The binder covers a surface of helices, a short strand and long loops on a Chloroflexota protein containing an NADH:ubiquinone oxidoreductase 30 kDa subunit domain. This surface includes a hydrophobic patch and an acidic tail ending in phenylalanine.

The target sequence is: MAQHHNQGPPEESPPDFDQLSQSRRELLALVEDVFQQFHPQPGVLKDLPQLKVDSGSIASLCQTAKDDPRLDFKLLLCLACVDYEKYFQLVYFLQSLTHEQTLVIKTDVPYENPSLPSVTSVWQAADWYEREAHDLFGVDFDGHPDLAPLLLYEEFEGYPGRKEYPLNDYEEF

The starting 67-residue minibinder is: MEIELYLIYIFRDKDGELRARIFKITLNPDGTPKKLEIYNMPYDKFLEQLKDKLSDPNIRIRIIFQF

In silico complex, binder last:
Amino acid sequence: MAQHHNQGPPEESPPDFDQLSQSRRELLALVEDVFQQFHPQPGVLKDLPQLKVDSGSIASLCQTAKDDPRLDFKLLLCLACVDYEKYFQLVYFLQSLTHEQTLVIKTDVPYENPSLPSVTSVWQAADWYEREAHDLFGVDFDGHPDLAPLLLYEEFEGYPGRKEYPLNDYEEF
Amino acid sequence: MEIELYLIYIFRDKDGELRARIFKITLNPDGTPKKLEIYNMPYDKFLEQLKDKLSDPNIRIRIIFQF
């Protein structure tokens, strides 16, 4: 008897909030409240609290994350672009030294004409990360002062970070 | 003196296998990009070769896991 085909690729496992320490659960509750107007979807990335938000909200959310003294996320540790084939996900790692906390922010943009607000006005460190994502994946960051190529020479064509970009296997690098 | 930057994206392909996409960027002395080489291979082959790169102080390496 043919069995279920409800076993499509896993979209996302339910969050395991037990992986969070008490202080990180408290942070998650705080940021859910502070950012409630953005309708955040709470989650966990390993042992870190996570919020998923609409991409149009990212700059306002990040500005508040930096400026609110209860949060005080003055550092952007990393910004990564993940290719999920039908959309890109931008992942922001925020660090507060005063509170010794890390917060993960995720947002999705469509694969066709991917665009979202820049956060270079919040953290200068975003400049390099946003240019990397633009070069390799073609994501536009509205308000970035200069999305000039960072990694790609001027005549390069295409977005070589995308999974669809054609490459042959290599034996050595 | 030229600097080599290795930007490595680790991802799962459609079959669930771990792969490495490796961007080797050669930079001009002023920091602008001069040359780009792109390599693609299974994760295990990448790991075997990574050790030789880690001992070179003139190489910058950044690894991103996309899952």

Binder strands 2 and 3 lie against the patch around the target's Leu136, Leu151 and Pro160, and strand 3 also runs beside the tail. Binder strands and helix together surround the target's terminal Phe173. All structures and outcomes here come from computation, with no affinity measured. Each design adds swaps to the incumbent, the best design so far, and is compared with it.

Is I25W/Q49K expected to harm binding? Yes, it is predicted to be harmful, and the start remains the incumbent. The binder's Ile25, on strand 2, rests against target Leu151, while its helix residue Gln49 hydrogen-bonds to the tail backbone. The variant has no reliable pose. Tryptophan may crowd the patch, but neither swap is tested alone.

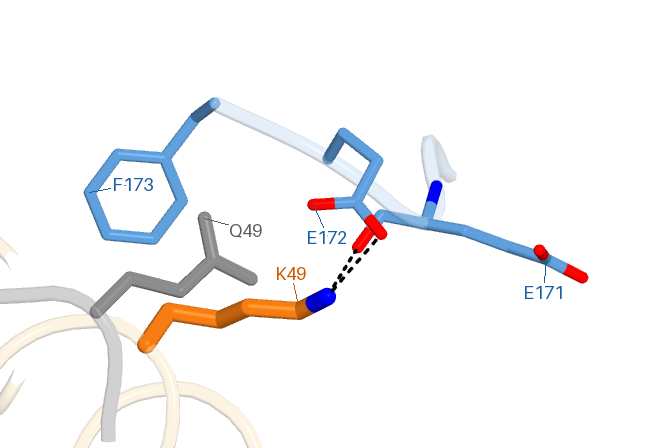
Q49K is shown beside target Glu171, Glu172 and Phe173, with the old side chain gray, the new one orange and target residues blue. Here and below, any dashes link polar atoms that lie close in one sampled model; the text counts only contacts that most of the models share.

True or false: Y6F/N40D and the incumbent are predicted to bind about equally? True, and the swaps are not kept. On binder strand 1, Phe6 meets target Phe173 as tyrosine does, suggesting the hydroxyl is dispensable. On strand 3, Asp40 trades a hydrogen bond to target Asp169 for one to the Asn168 backbone, keeping its backbone pairing with Tyr170.

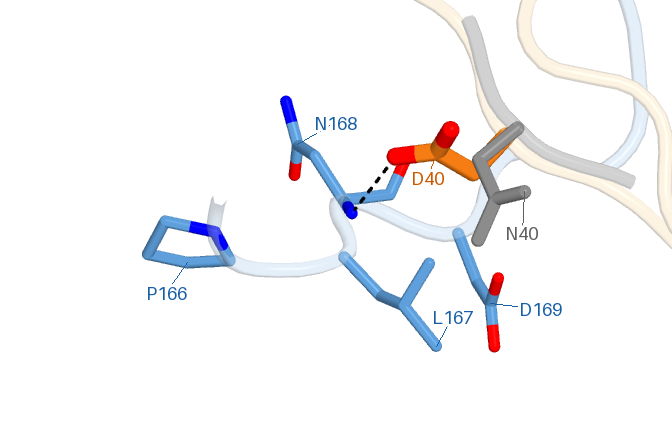
N40D is shown with target Pro166, Leu167, Asn168 and Asp169.

Put plainly, does R21K/I22L help or harm predicted binding? Neither, really, so the incumbent stays. On binder strand 2, Arg21 hydrogen-bonds to the backbone of target Pro160, Gly161 and Arg162, which lysine only grazes. Those bonds seem expendable, at least while a positive charge remains. Binder Leu22 preserves the contact with target Phe173.

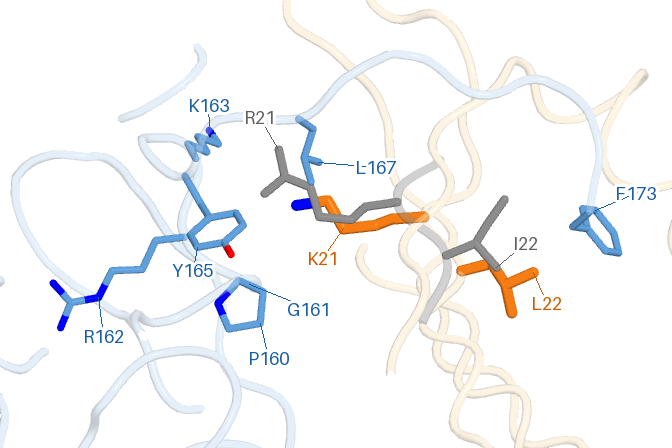
R21K/I22L is shown with the target's Pro160 loop and Phe173.

How should R21D/I38F rank against the incumbent in predicted binding? Below it, with no dependable pose. Aspartate reverses the charge at binder position 21, near the acidic tail. Phenylalanine enlarges strand 3's Ile38, which fits against target Phe156, Pro160 and Leu167. Repulsion, crowding or both could be responsible.

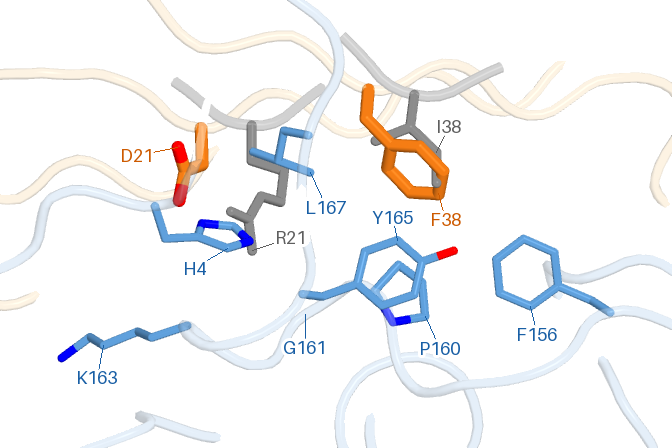
R21D/I38F is shown with target residues including Phe156, Pro160 and Leu167.

Is R21F/L36F/L50K likely to harm modelled binding? Yes, severely, and it is dropped. The binder gives up Arg21's charge, enlarges strand 3's Leu36 beside target Tyr153 and Phe156, and puts a charge at helix position 50, which scarcely reaches target Phe173. Lysine there might disturb the binder's own fold, but without a trustworthy pose the cause stays open.

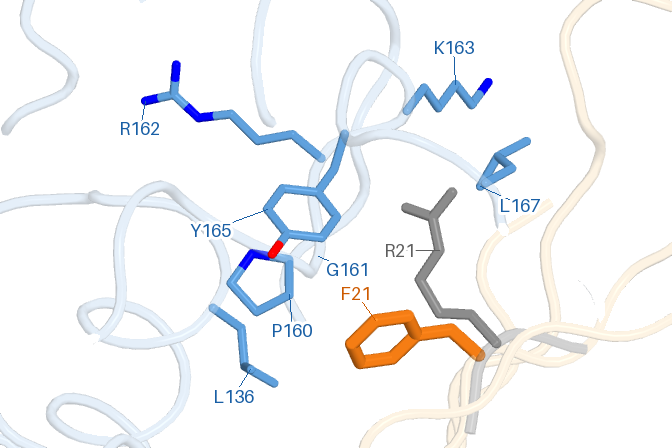
R21F is shown with target Leu136 and the loop around Pro160.

L7I/Y39F/Q49K is predicted to bind about as well as the incumbent: true or false? True, so nothing carries forward. Binder Ile7, on strand 1, keeps target Glu132 and adds Leu151, while Phe39 on strand 3 stays against the tail's aromatic rings. Binder Lys49 loses a hydrogen bond to target Phe173 but forms a salt bridge with Glu172. Its tolerance here points toward I25W as the earlier problem.

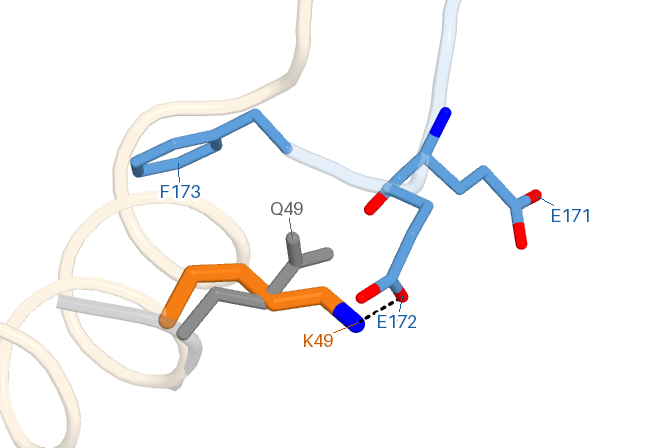
Q49K is shown with target Glu171, Glu172 and Phe173.

Does L7H/I64H help or harm computed binding? It harms it, and the incumbent holds. Binder Leu7 lies against target Glu132, and Ile64 on strand 4 only brushes target Ala80 and Glu132. No convincing pose emerges, perhaps because two polar rings disrupt packing on the binder's sheet.

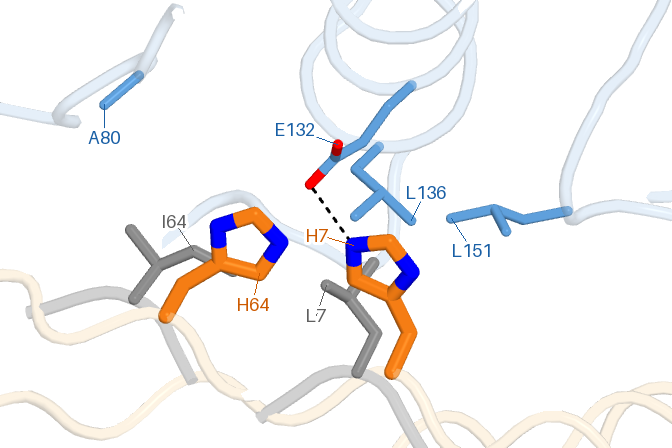
L7H/I64H is shown with target Ala80, Glu132, Leu136 and Leu151.

Where does R12E/L36F/Y39W rank in predicted binding? Level with the incumbent, which stays. Binder Phe36 spreads across more of the patch, adding target Leu136, Leu151, Leu152 and Pro160, and Trp39 gains a hydrogen bond to the target's Glu172 backbone. Position 12 on strand 1 remains marginal to target Lys163. The extra contacts bring no evident advantage.

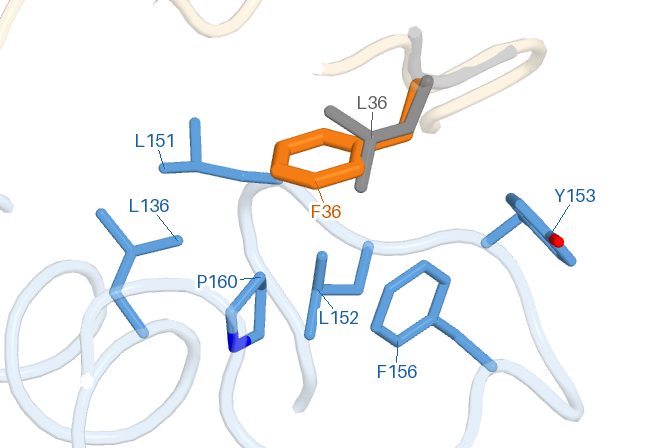
L36F is shown with target Leu136, Leu151, Leu152, Tyr153, Phe156 and Pro160.

Is L27F/N40A/F67W expected to harm binding? No, it is predicted to be beneficial and becomes the incumbent. Binder Ala40 loses the hydrogen bond to target Asp169 but retains the Leu167 contact and backbone pairing with Tyr170. Previously without steady contacts, binder position 27 on strand 2 now skims target Leu150 and Leu151, and terminal position 67 skims Val82 and Tyr84. Such faint contacts do not readily explain the gain.

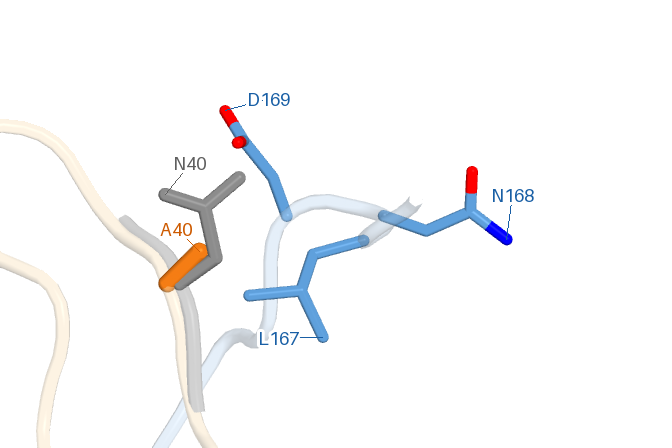
N40A is shown with target Leu167, Asn168 and Asp169.

True or false: F11M/Q49E and the incumbent are about equal in modelled binding? False; the variant is predicted to bind better and takes over. On binder strand 1, Met11 settles against target Lys163, which phenylalanine hardly reaches, and binder Lys14 gains contacts with target Lys163 and Glu164. These may outweigh binder Glu49 losing its tail hydrogen bonds and sitting near the like charge of target Glu172.

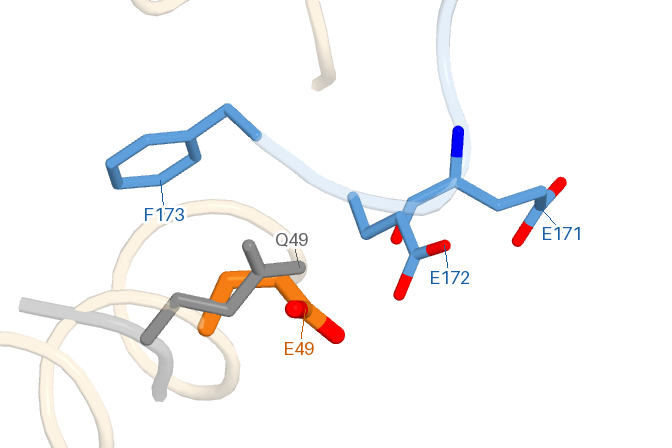
Q49E is shown with target Glu171, Glu172 and Phe173.

In plain terms, does R12E/Y39H help or harm predicted binding? It harms it and is discarded. Binder position 12 loses a backbone hydrogen bond to target Lys163, and Lys14 loses its new contacts. Binder His39 bonds to the target's Glu172 backbone but leaves Tyr170, which phenylalanine and tryptophan both reach. Either swap could matter, since the earlier neutral design with R12E has no such Lys163 bond to lose.

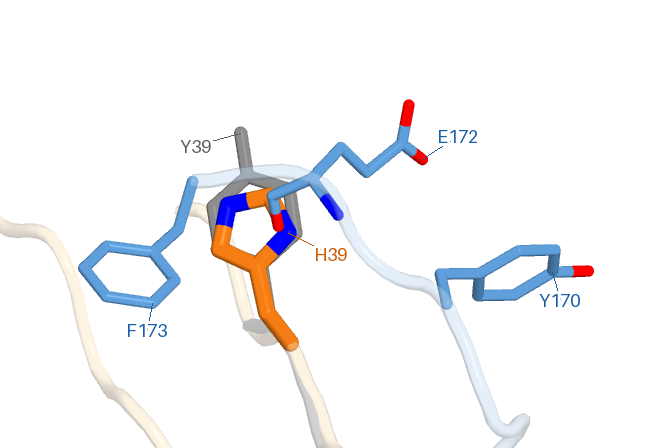
Y39H is shown with target Tyr170, Glu172 and Phe173.

How does I22W/I25W rank against the incumbent in computed binding? Far below it, with no credible pose. These strand 2 isoleucines touch target Phe173 and Leu151 respectively, and tryptophans may be too large for those spaces. Both designs containing I25W fare poorly, although neither isolates it.

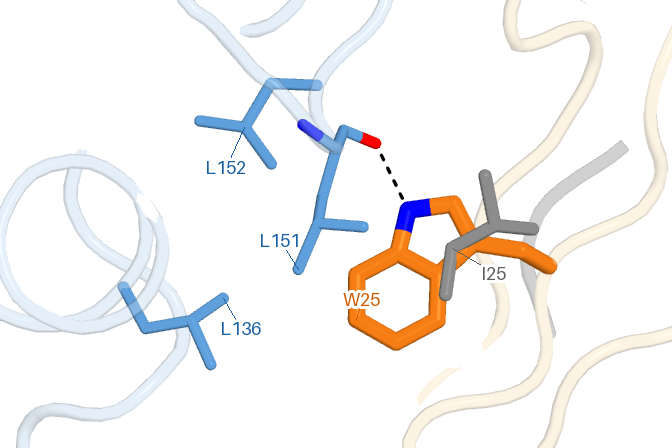
I25W is shown with target Leu136, Leu151 and Leu152.

Is F65D/Q66G likely to harm predicted binding? No, it is likely beneficial, and both swaps are kept. Binder position 65, on strand 4, has no stable target contact before or after. In the following loop, Gly66 gives up glutamine's hydrogen bond to the target's Cys81 backbone and its contact with Val82. Elsewhere, binder Tyr9 gains packing against target Glu132. Glycine may let the chain end relax, but the contacts offer no clear explanation.

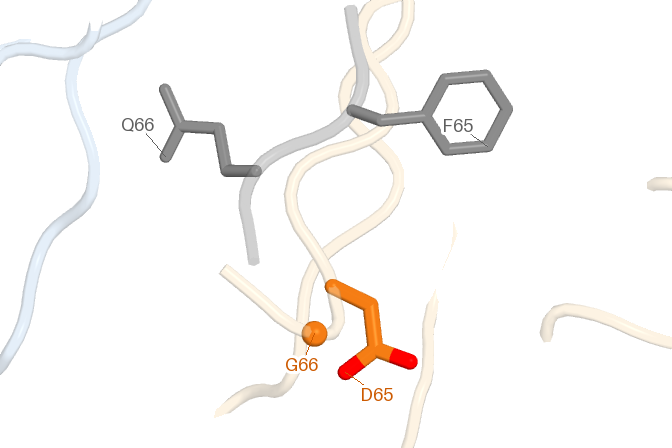
F65D/Q66G is shown with the old binder laid onto the new pose and no target residue near enough to draw.

L5E/E49N is predicted to bind about as well as the incumbent: true or false? False; its predicted binding is better, and it becomes the incumbent. Binder Asn49 restores hydrogen bonds to the backbone of target Glu171 and Phe173, plausibly suiting the acidic tail better than glutamate. On strand 1, Glu5 abandons leucine's contact with target Trp128 and approaches the like-charged Glu132. The pose shifts, bringing binder Phe27 and Pro33 onto Trp128, and neither swap can take sole credit.

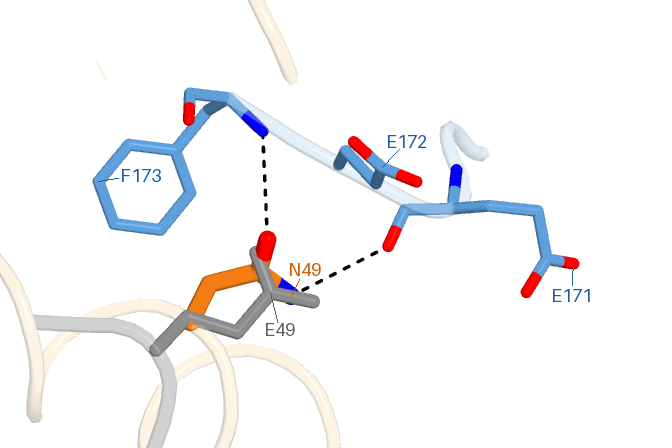
E49N is shown with target Glu171, Glu172 and Phe173.

Does Y6M/F23M/F46G help or harm modelled binding? It harms it greatly and is set aside. Binder Tyr6 and the helix's Phe46 flank target Phe173, while Phe23 on strand 2 covers target Leu136 and Pro160. With all three rings gone, no reliable pose remains. Lost packing is a plausible cause, and glycine may also weaken the helix.

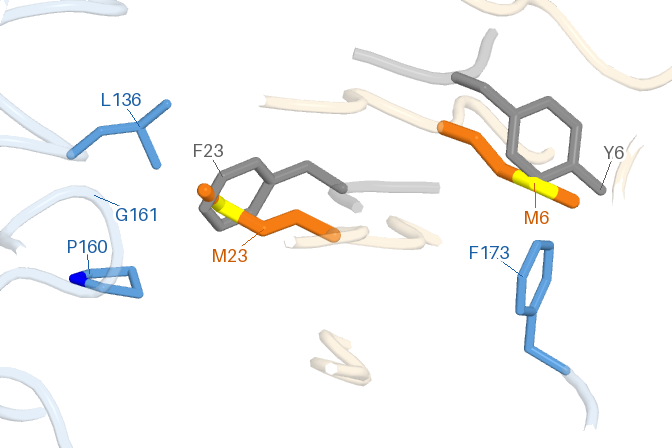
Y6M/F23M is shown with target Leu136, Pro160, Gly161 and Phe173.

Where should R21V/K45I rank in predicted binding? Far below the incumbent. Binder Val21 still touches target Leu167 but loses arginine's hydrogen bonds to the loop backbone, and Ile45 on the helix loses lysine's salt bridge to target Glu171. The pose also shifts. Removing two positive charges near an acidic tail is a reasonable explanation, though their shares are unknown.

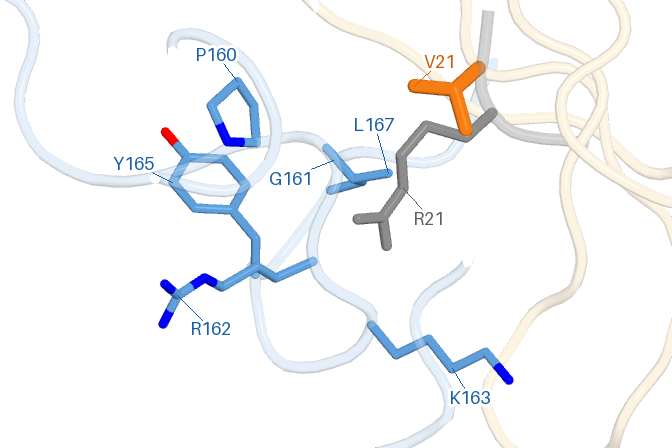
R21V is shown with target residues including Pro160, Arg162, Tyr165 and Leu167.

Which design is best overall? It is the incumbent established by L5E/E49N, which differs from the start by L5E/F11M/L27F/N40A/Q49N/F65D/Q66G/F67W. It is predicted to bind far better than the start, with a confidently modelled interface.

Its sequence is: MEIEEYLIYIMRDKDGELRARIFKITFNPDGTPKKLEIYAMPYDKFLENLKDKLSDPNIRIRIIDGW

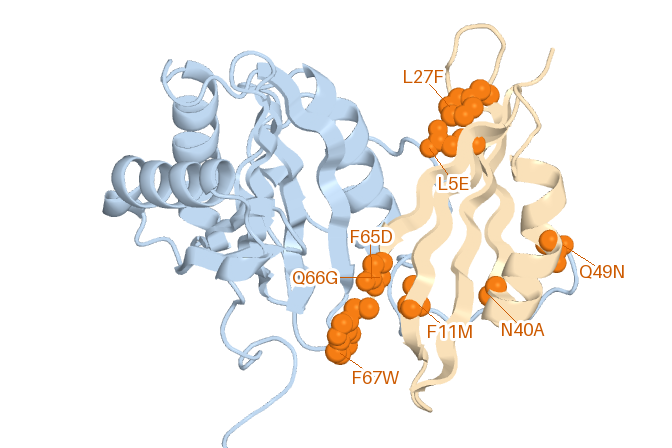
The final complex is shown with the target pale blue, the binder pale orange and side chains that differ from the start as orange spheres.

What does this target want from a binder? The predictions favor a hydrophobic pocket for target Phe173, built from binder Tyr6, Ile22, Tyr39, Met41 and Phe46. At its edge, a neutral amide at binder position 49 and Lys53 hydrogen-bond to the tail backbone. Position 39 accepts phenylalanine, tyrosine or tryptophan, and position 40 can be small because it pairs through its backbone.

They also favor positive charge near the tail, from binder Arg19, Lys45 and arginine or lysine at 21. Binder Phe23, Ile25 and Ile38 cover the hydrophobic patch, Phe27 and Pro33 meet target Trp128, and Met11, Arg12 and Trp67 gather around target Lys163.

Because every design combines swaps, advice on single positions is inference. The predictions argue against tryptophan at binder positions 22 and 25, histidines at 7 and 64, an acidic or hydrophobic residue at 21, and stripping the rings from 6, 23 and 46 together.